Two histidines sit side by side on one strand of this target, and the first of them is the residue to watch. It offers a broad, flat, partly polar surface, and much of the binder's central strand and the loop after it gathers there. The target is immunity protein Imm1 from Paracoccaceae, possibly one domain of it. The binder is a 73-residue minibinder, redesigned a little at a time.

Everything said here about structure or binding comes from computational prediction, not from experiment.

Target sequence: MLETIEEKMSTQVTISESQTPLACSTVEEVMEALSQAAADADAAERPNIVHITSIAEDTLSVVVGANSLSNLAFQYAHGDPPYYSSRGISHADKPFLVAYSLAKHHTEIPQRYVIPVSDALKAVRQFLETNKLPTCVQWSEV

Starting binder: MRRYRLRFGDREIEIEISSGEEPRVTESDDRLVVRLPHGEFITTLTFEKDGEEVTATRPMGFVRAREVRADDQ

Structure prediction before any mutation:
Amino acid sequence: MLETIEEKMSTQVTISESQTPLACSTVEEVMEALSQAAADADAAERPNIVHITSIAEDTLSVVVGANSLSNLAFQYAHGDPPYYSSRGISHADKPFLVAYSLAKHHTEIPQRYVIPVSDALKAVRQFLETNKLPTCVQWSEV
Amino acid sequence: MRRYRLRFGDREIEIEISSGEEPRVTESDDRLVVRLPHGEFITTLTFEKDGEEVTATRPMGFVRAREVRADDQ
């Protein structure tokens, strides 16, 4: 006899221009939330940071609204090292990718950590499917 | 977790960080600017004299910044 236990997975998405986490139950809900955040960031001409916390409580942070560019950061639930950033193909510092949280708060991201947004979104899907550090992008411990 | 309390006029700002270097604070007539390095990533928080309450984050490490309201005594 099989008893079906429906596990409710709640992925929390925090959009930097909002302080209220959004609970998402599916990959599609997360991707839609990212799409909306990107659209809002584009309208405001300010790339934003979105934090995606999985049920395992690891966090993948993604920059949206930077046209074809992005950055990923990953941290484990315990909050201690190691911390990872995506690594692109550039070796340069500048131009920085400037990503905003709320209001005028921002982070300057060296160009060498910047990746194509298509690669970043692929990694987001992998993170949501596996709950682990994505393997489809290169990482630097930072 | 490290905590820092900063004063700007009658406002008090609490910053909690889990990683990175010591905050670097610059104050001018109308704003308080706090730089929070983590390796080669630099996060800059800006608190204005008449600005709104804010909460801040950064891509890696835990950073929380919030204003302690004076009338919550």
């Amino acid at each position: 006899m099989l008893e079906t236990i429906e596990e409710k997975m709640s992925t929390q998405v925090t959009i930097s221009e909002s302080q209220t986490p959004l609970a998402c139950s599916t990959v599609e809900e997360v991707m839609e939330a990212l799409s909306q955040a990107a659209a809002d960031a584009d309208a405001a001409e300010r790339p934003n940071i979105v934090h995606i916390t999985s049920i395992a409580e690891d966090t993948l942070s993604v920059v949206v609204g930077a046209n074809s560019l992005s950055n990923l950061a990953f941290q484990y639930a315990h909050g201690d090292p190691p911390y990872y950033s995506s690594r692109g193909i550039s070796h340069a510092d500048k131009p920085f990718l400037v990503a905003y949280s709320l209001a005028k708060h921002h982070t300057e991201i060296p160009q060498r950590y910047v990746i194509p947004v298509s690669d970043a979104l692929k990694a987001v899907r992998q993170f949501l499917e596996t709950n682990k550090l994505p393997t489809c992008v290169q990482w630097s411990e930072v | 977790m490290r905590r820092y309390r900063l004063r700007f006029g009658d406002r008090e700002i609490e910053i909690e960080i889990s990683s990175g270097e010591e905050p670097r604070v610059t104050e001018s007539d109308d704003r308080l600017v706090v730089r929070l390095p983590h390796g080669e990533f630099i996060t800059t928080l800006t608190f204005e004299k008449d600005g709104e309450e804010v909460t801040a984050t950064r891509p890696m490490g835990f950073v929380r910044a919030r204003e302690v309201r004076a009338d919550d005594q």

The histidines are the target's His105 and His106. In the starting model, the binder's strand from Phe41 to Glu48 runs along the target strand that holds them, joined by backbone hydrogen bonds. Leu45, Phe47, Val54 and Ala56 of the binder all touch His105. At one end, binder Glu48 forms a salt bridge with target Lys104; at the other, binder Phe41 rests among target Ser85, Thr107, Ile109, Tyr113 and Val142. Each mutant below is compared with the parent sequence, meaning the best design so far.

### Isoleucine 42 and threonine 46

Q: Does the mutant with isoleucine 42 to leucine and threonine 46 to valine gain or lose affinity for the target?

A: It is predicted to gain affinity, so both replacements enter the parent sequence. Both positions are on the central strand, and their listed contacts stay the same: residue 42 keeps its backbone pairing with target Glu108, and residue 46 still touches Lys104 and bonds through its backbone to His105. Elsewhere, binder His38 now reaches target Val142. These contacts don't account for the gain, and the two replacements can't be separated.

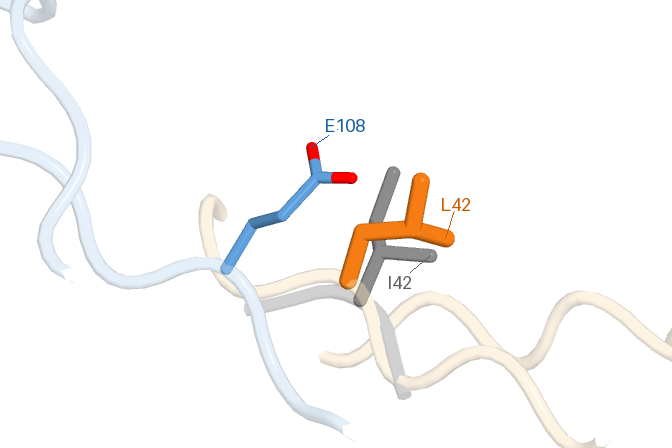
Isoleucine 42 to leucine beside target Glu108, with the old side chain in gray, the new one in orange and the target in blue. Here and below, any dashes link polar atoms that lie close in one sampled model; a bond that most other predictions lack is treated as absent in the text.

### Threonine 44 to glutamine

Q: What does threonine 44 to glutamine do to the interaction with the target?

A: It is predicted to loosen it, and the parent sequence stays as it was. Threonine 44, mid-strand, pairs backbone to backbone with target His106 and lies against it. Glutamine keeps all of that and adds a hydrogen bond to Glu108, so the contacts alone would not suggest a loss. The longer side chain may cost more to hold in place than the new bond returns, but that is only an inference.

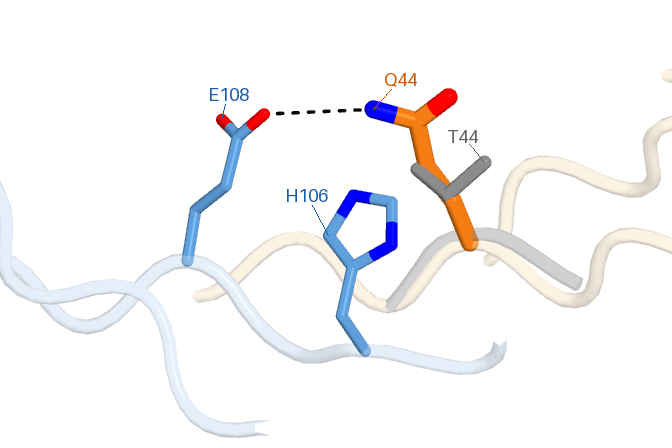
Threonine 44 to glutamine, drawn with target His106 and Glu108.

### Valine 54 and proline 59

Q: With respect to the target, is the mutant with valine 54 to glutamine and proline 59 to serine predicted to improve on the parent sequence?

A: No, the two are predicted to be roughly equal, and the replacements are not kept. Both residues are in the loop after the central strand. Valine 54 lies against target Leu102, while glutamine only grazes Ala103 and His105. Proline 59 touches Ile49 and Thr107 and has a backbone hydrogen bond to Ser61; serine has a hydrogen bond to Thr107 instead. Perhaps the lost greasy contact and the new polar one offset each other.

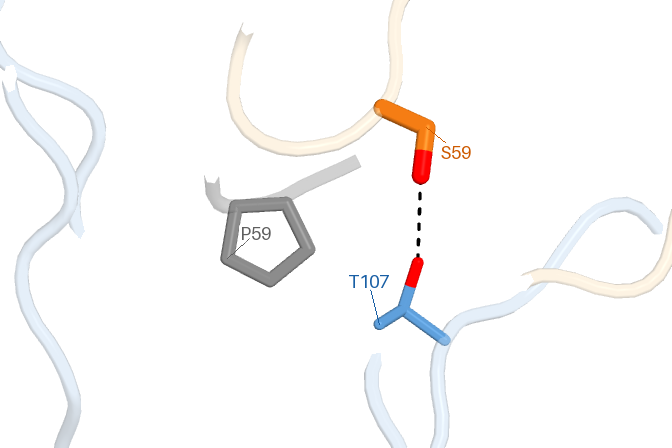
Proline 59 to serine near target Thr107, with the old binder laid onto the new pose.

### Threonine 57 to leucine

Q: Does threonine 57 to leucine reduce the binder's affinity for the target?

A: No, affinity is predicted to increase, and leucine 57 joins the parent sequence. This loop threonine has hydrogen bonds to target Ser16 and His51, plus one from its backbone to Ser101. Leucine gives those up and lies against Ser101 and His105, while Val54 loses its contact with Leu102. The likely reason is that a larger, greasy side chain covers His105 better than a small polar one.

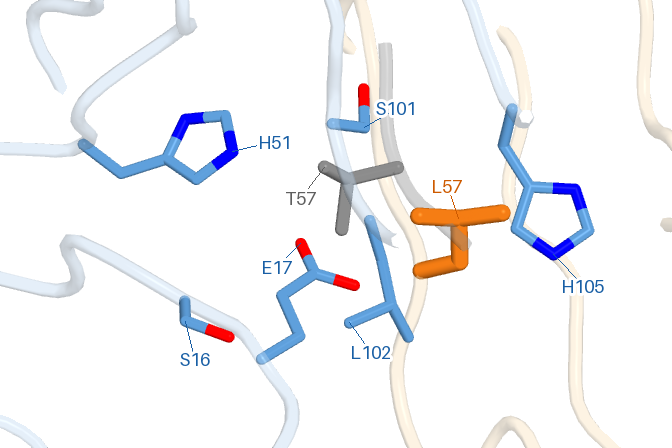
Threonine 57 to leucine, with target Ser16, Glu17, His51, Ser101, Leu102 and His105.

### Arginine 31 to histidine

Q: Does the arginine 31 to histidine mutant gain or lose affinity for the target?

A: Neither; affinity is predicted to stay about the same, and arginine remains. Arginine 31 is on the neighboring strand, where its positive charge sits near that of target Lys104. Histidine makes no lasting contact with the target. Removing the repulsion might be expected to help, but the prediction shows no benefit, perhaps because this pair matters little to the interface.

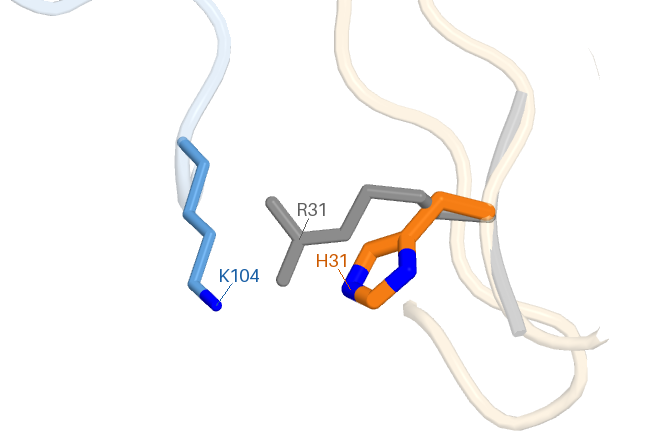
Arginine 31 to histidine, shown near target Lys104.

### Proline 59 to isoleucine

Q: What does proline 59 to isoleucine do to the interaction with the target?

A: It is predicted to loosen it severely, and proline stays. In the parent sequence, proline 59 makes only light contact with target Ile49, His51, Ser101 and Thr107. With isoleucine, the model no longer settles on a way of docking that can be trusted, so there are no new contacts to read. One inference is that this tight part of the loop has little room for a bulkier side chain.

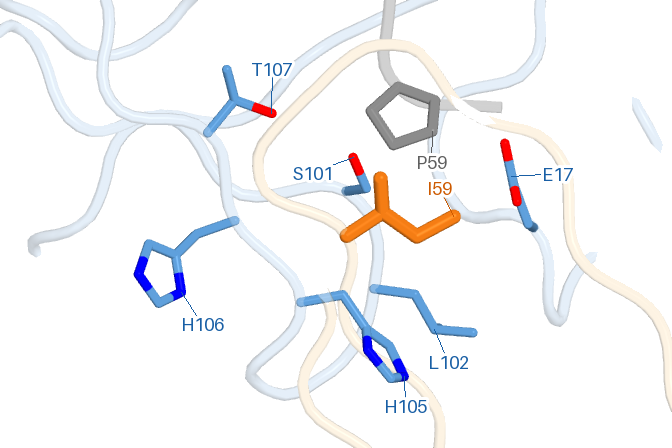
Proline 59 to isoleucine, laid onto the earlier design's pose, with target Glu17, Ser101, Leu102, His105, His106 and Thr107.

### Phenylalanine 41 to methionine

Q: With respect to the target, is the phenylalanine 41 to methionine mutant predicted to be an improvement on the parent sequence?

A: No, it is predicted to be a step backward, and phenylalanine is retained. At the start of the central strand, phenylalanine 41 lies against target Ser85, Ile109, Pro110, Tyr113 and Val142. Methionine keeps Ile109, Tyr113 and Val142 but loses Ser85 and Pro110; binder Arg58 picks up His51. Methionine is greasy too, so the flat aromatic ring is probably what this pocket misses.

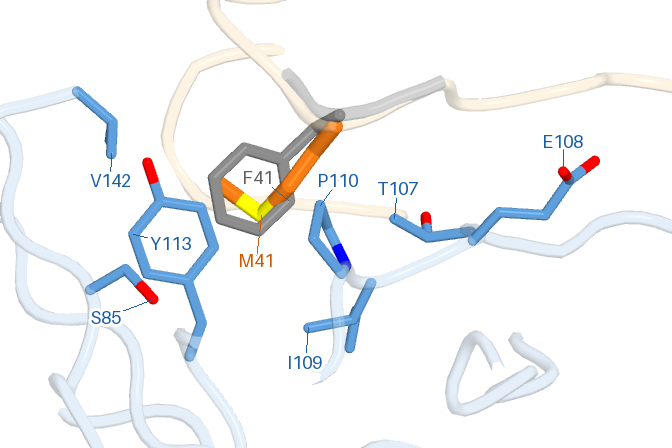
Phenylalanine 41 to methionine among target Ser85, Thr107, Glu108, Ile109, Pro110, Tyr113 and Val142.

### Glycine 61 to proline

Q: Does glycine 61 to proline reduce affinity for the target?

A: No, affinity is predicted to increase, and proline 61 is carried forward. Glycine 61, in the loop before the last strand, has no side chain and only skims target Gln75, Gly79 and Tyr83. Proline rests firmly on Ala73, Gln75 and Tyr83. Nearby, binder Arg64 gains a hydrogen bond to the backbone of Gly79, while Glu40 gives up its bond to Tyr113 for contact with Pro110, and Phe41 loses Ser85. The added surface at position 61 is a plausible reason for the gain.

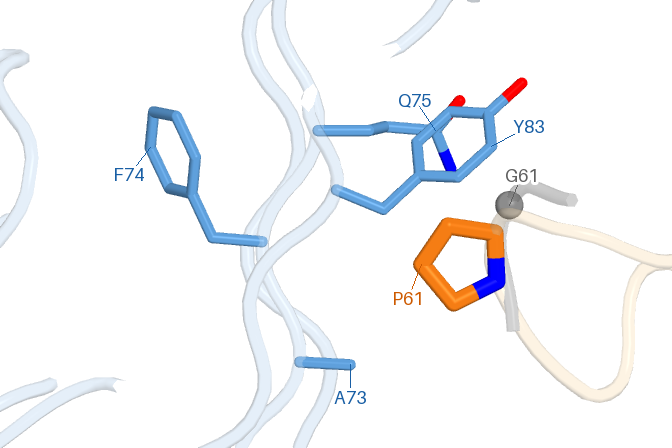
Glycine 61 to proline beside target Ala73, Phe74, Gln75 and Tyr83.

### Phenylalanine 41 to asparagine

Q: Does the phenylalanine 41 to asparagine mutant gain or lose affinity for the target?

A: It is predicted to lose affinity, and the parent sequence is unchanged. Phenylalanine 41 now touches target Ile109, Pro110, Tyr113 and Val142; asparagine holds on to Tyr113 alone. Binder Ser18, His38 and Glu40 pick up contacts with Tyr83 or Tyr113, but Pro61 loses Gln75 and Tyr83. A small polar side chain probably can't fill a greasy space shaped around a ring.

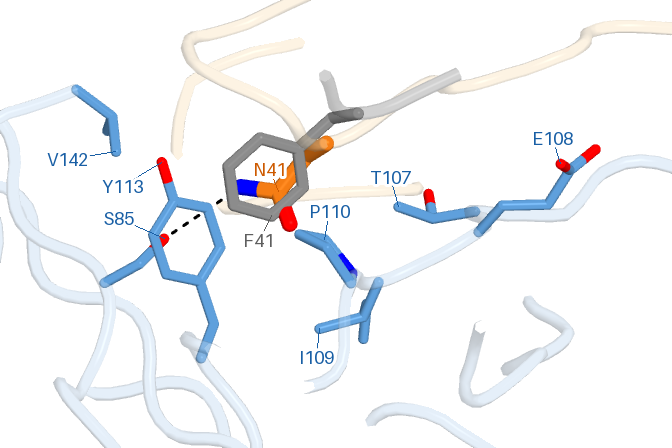
Phenylalanine 41 to asparagine, with target Ser85, Thr107, Glu108, Ile109, Pro110, Tyr113 and Val142.

### Glutamate 40 and valine 46

Q: What do glutamate 40 to phenylalanine and valine 46 to tryptophan do, together, to the interaction with the target?

A: Nothing notable is predicted; the interaction holds, and neither replacement is kept. Glutamate 40 sits in a loop against target Asp93, Pro110 and Arg112, with its negative charge uncomfortably near Asp93. Phenylalanine removes that clash but touches only Asp93. Tryptophan 46 keeps valine's contacts with Lys104 and His105. Losing both the repulsion and the contact with Arg112 may roughly cancel out.

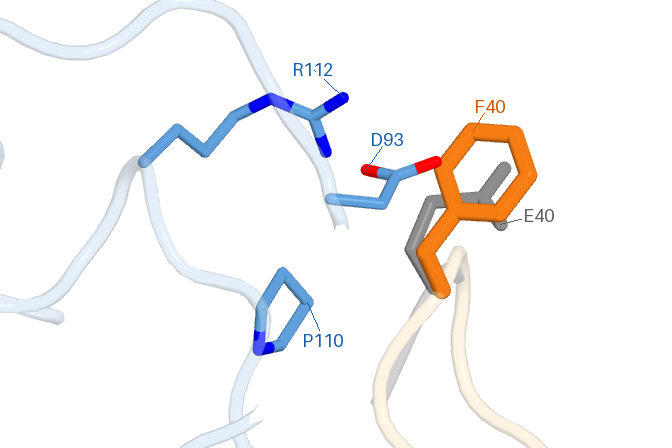
Glutamate 40 to phenylalanine, with target Asp93, Pro110 and Arg112.

### Proline 59 to arginine

Q: With respect to the target, is the proline 59 to arginine mutant predicted to improve on the parent sequence?

A: No, it is predicted to be a step backward, and proline stays in place. Arginine lies against target Ile49 and has a hydrogen bond to Thr107, which looks like more than proline's light touches. Meanwhile binder Arg58 leaves Gln75 for His51 and Thr59. The likely cost is again size: a long, charged side chain has to be fitted into a snug loop.

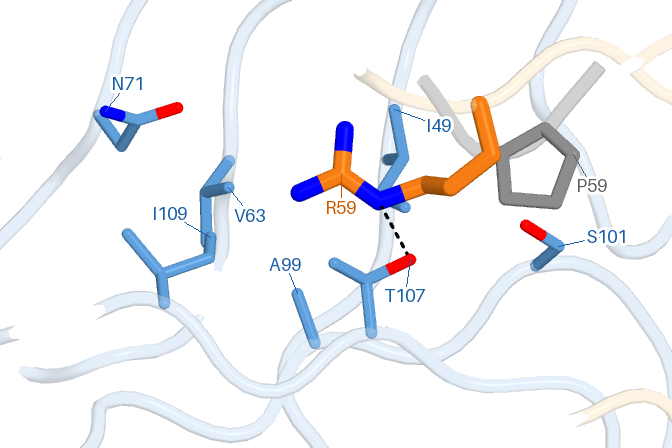
Proline 59 to arginine, with target Ile49, Val63, Asn71, Ala99, Ser101, Thr107 and Ile109.

### Proline 59 to phenylalanine

Q: Does proline 59 to phenylalanine reduce the binder's affinity for the target?

A: Yes, affinity is predicted to decrease, and the replacement is dropped. Phenylalanine lies against target Ser101, His105 and His106, a fuller set of contacts than proline's. Binder Arg58 again trades Gln75 for His51, and Met60 reaches Ala73. More contact does not mean a better prediction here, which fits the idea that position 59 has little tolerance for bulk.

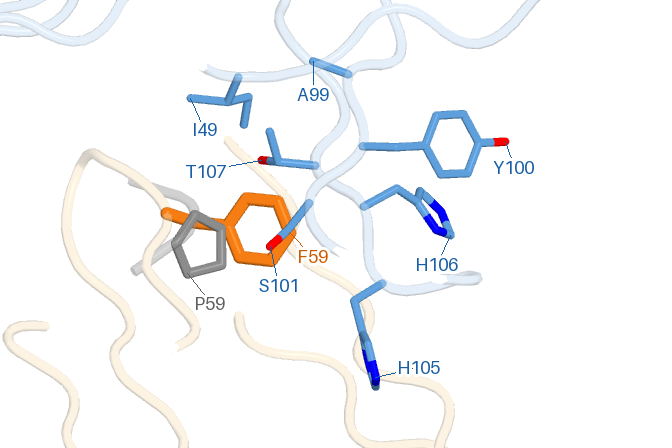
Proline 59 to phenylalanine, with target Ile49, Ala99, Tyr100, Ser101, His105, His106 and Thr107.

### Phenylalanine 47 to histidine

Q: Does the phenylalanine 47 to histidine mutant gain or lose affinity for the target?

A: It is predicted to lose affinity, by a large margin, and phenylalanine stays. On the central strand, phenylalanine 47 lies against target His105. With histidine the model finds no docking it can trust, so nothing can be said about new contacts. Histidine keeps an aromatic ring but is more polar, so greasiness seems to matter here as well as shape.

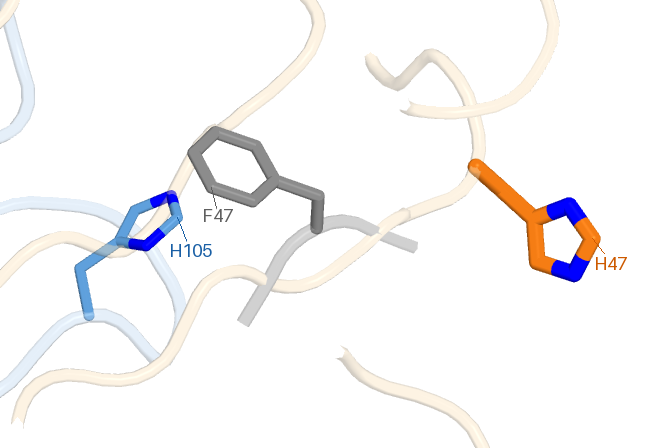
Phenylalanine 47 to histidine near target His105, laid onto the earlier design's pose.

### Phenylalanine 47 to serine

Q: What does phenylalanine 47 to serine do to the interaction with the target?

A: It is predicted to loosen it drastically, and the parent sequence stands. The contact with target His105 is the one at stake again, and again the modelled complex has no reliable arrangement. Serine is small and polar, so it can offer neither the ring nor the greasy surface of phenylalanine, the probable source of the trouble.

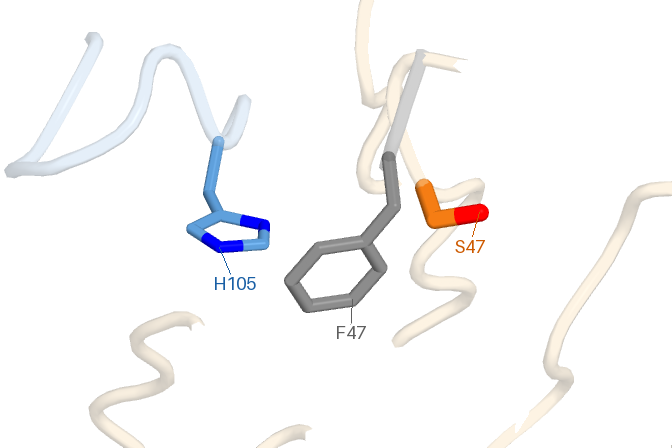
Phenylalanine 47 to serine, shown with target His105.

### Methionine 1 and threonine 55

Q: With respect to the target, is the mutant with methionine 1 to glutamate and threonine 55 to valine predicted to be an improvement?

A: No, it is predicted to be roughly equal, and neither replacement is adopted. Methionine 1, at the chain's start, only brushes target Tyr83, and glutamate makes no lasting contact. Threonine 55, in the loop after the central strand, has hydrogen bonds to Gln19 from both backbone and side chain. Valine keeps the backbone bond and swaps the other for simple contact, perhaps an even trade.

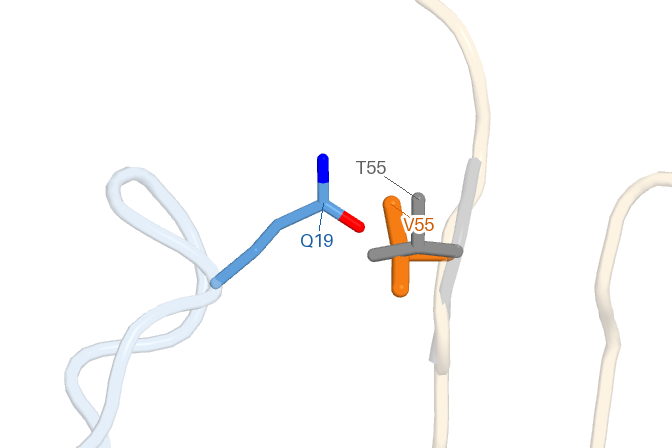
Threonine 55 to valine beside target Gln19.

### Threonine 44 to asparagine

Q: Does threonine 44 to asparagine reduce the binder's affinity for the target?

A: No, affinity is predicted to hold steady, and threonine remains. Asparagine keeps the backbone pairing with target His106 and the contact against it, and adds a hydrogen bond to the same residue. It is shorter than the glutamine tried here earlier, which may be why it is tolerated, though the extra bond brings no visible benefit.

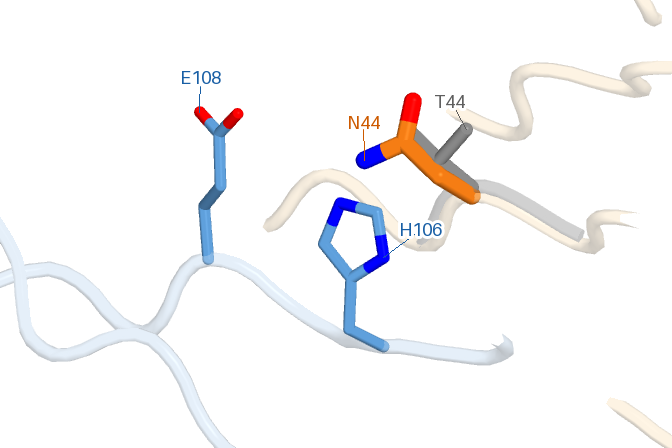
Threonine 44 to asparagine, with target His106 and Glu108.

### Phenylalanine 41 and leucine 57

Q: Does the mutant with phenylalanine 41 to histidine and leucine 57 to glutamine gain or lose affinity for the target?

A: It is predicted to lose affinity, and both replacements are set aside. Histidine 41 has a hydrogen bond to target Ser85 and touches Thr107, Ile109 and Tyr113, but loses Pro110 and Val142. Glutamine 57 replaces leucine's contact with His105 by a hydrogen bond, and also touches Leu102. Both changes put polar groups where greasy ones sat, a likely cause, but their shares can't be told apart.

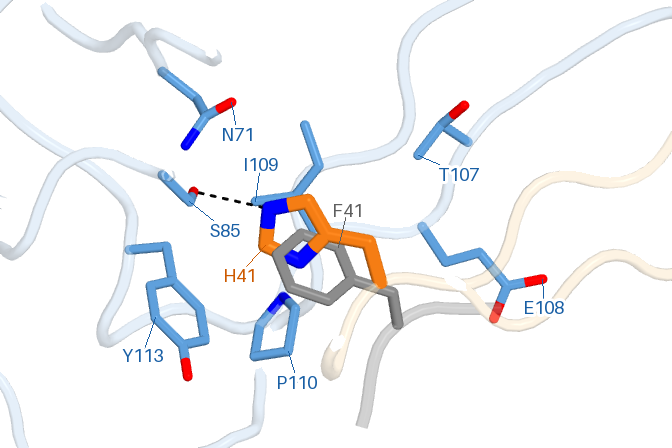
Phenylalanine 41 to histidine, with target Asn71, Ser85, Thr107, Glu108, Ile109, Pro110 and Tyr113.

### Glutamate 40 and glutamate 53

Q: What do glutamate 40 to lysine and glutamate 53 to serine do to the interaction with the target?

A: Nothing notable is predicted; the interaction holds, and the parent sequence is kept. Lysine 40 brings a positive charge to target Asp93 and still touches Pro110, but no longer Arg112. Serine 53 loses the backbone hydrogen bond that glutamate 53 makes to Gln19. A better charge match at Asp93 may be offset by losses elsewhere.

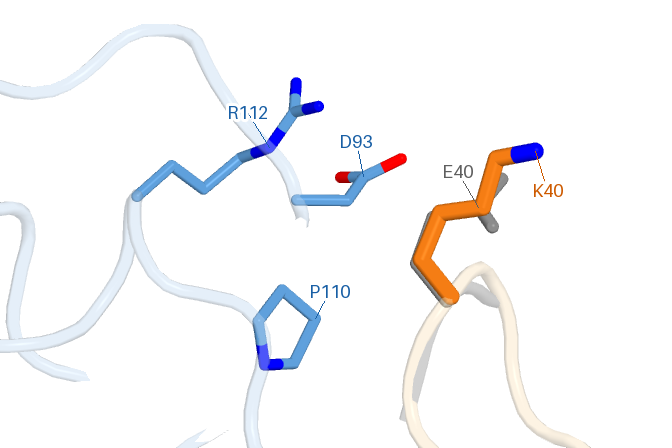
Glutamate 40 to lysine, with target Asp93, Pro110 and Arg112.

### Leucine 45 to threonine

Q: With respect to the target, is the leucine 45 to threonine mutant predicted to be an improvement on the parent sequence?

A: No, it is predicted to be a step backward, and leucine stays. On the central strand, leucine 45 lies against target His105, which threonine scarcely reaches. Binder Glu40 regains its bond to Tyr113 and Arg58 gains a backbone bond to Glu17, but Glu40 loses Pro110 and Arg64 loses Gly79. The smaller, more polar side chain probably leaves His105 poorly covered.

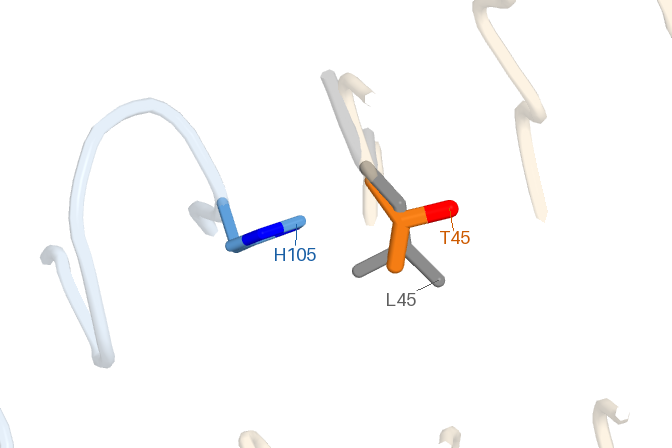
Leucine 45 to threonine, shown with target His105.

### The sequence that remains

The best design is the parent sequence as it now stands, with leucine 42, valine 46, leucine 57 and proline 61. It is predicted to be far better than the starting binder.

Final binder: MRRYRLRFGDREIEIEISSGEEPRVTESDDRLVVRLPHGEFLTTLVFEKDGEEVTALRPMPFVRAREVRADDQ

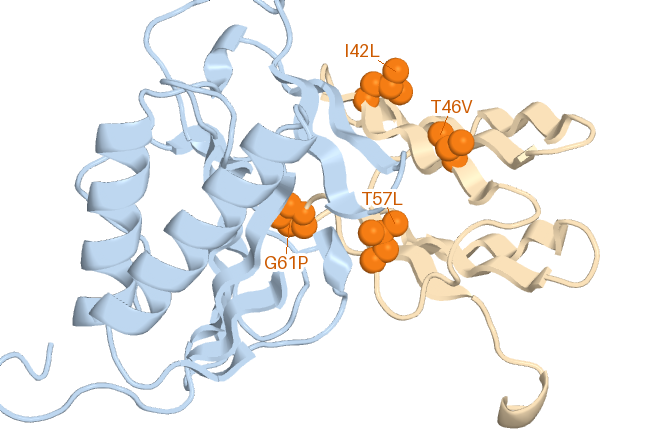
The whole final complex, with the target in pale blue, the binder in pale orange and the side chains that differ from the start as orange spheres.

### What this target wants from a binder

The predictions favor a greasy cover over target His105. Phenylalanine 47 looks least replaceable, since both histidine and serine fail there badly. Leucine 45 should stay large and greasy. Leucine 57 improves on threonine; glutamine there was tried only alongside a change at 41, so its own effect is unknown.

At the other end of the strand, position 41 wants phenylalanine, which fills the space by Ile109, Pro110, Tyr113 and Val142. Methionine and asparagine both do worse, as does histidine in its paired trial. Position 61 favors proline over glycine, resting on Ala73, Gln75 and Tyr83.

Some places call for restraint. Position 59 favors proline and seems to resist bulk: isoleucine, arginine and phenylalanine all do worse, while serine, tested with a second change, comes out level. Position 44 accepts threonine or asparagine but not the longer glutamine. Leucine 42 and valine 46 help as a pair, with the credit unassigned.

Positions 31 and 40 look permissive, though 40 was changed only in company. Repairing an awkward charge at either brings no predicted gain. The wider caution is that an added hydrogen bond or a fuller set of contacts is no guarantee: several mutants here gain one and are still predicted to bind less well.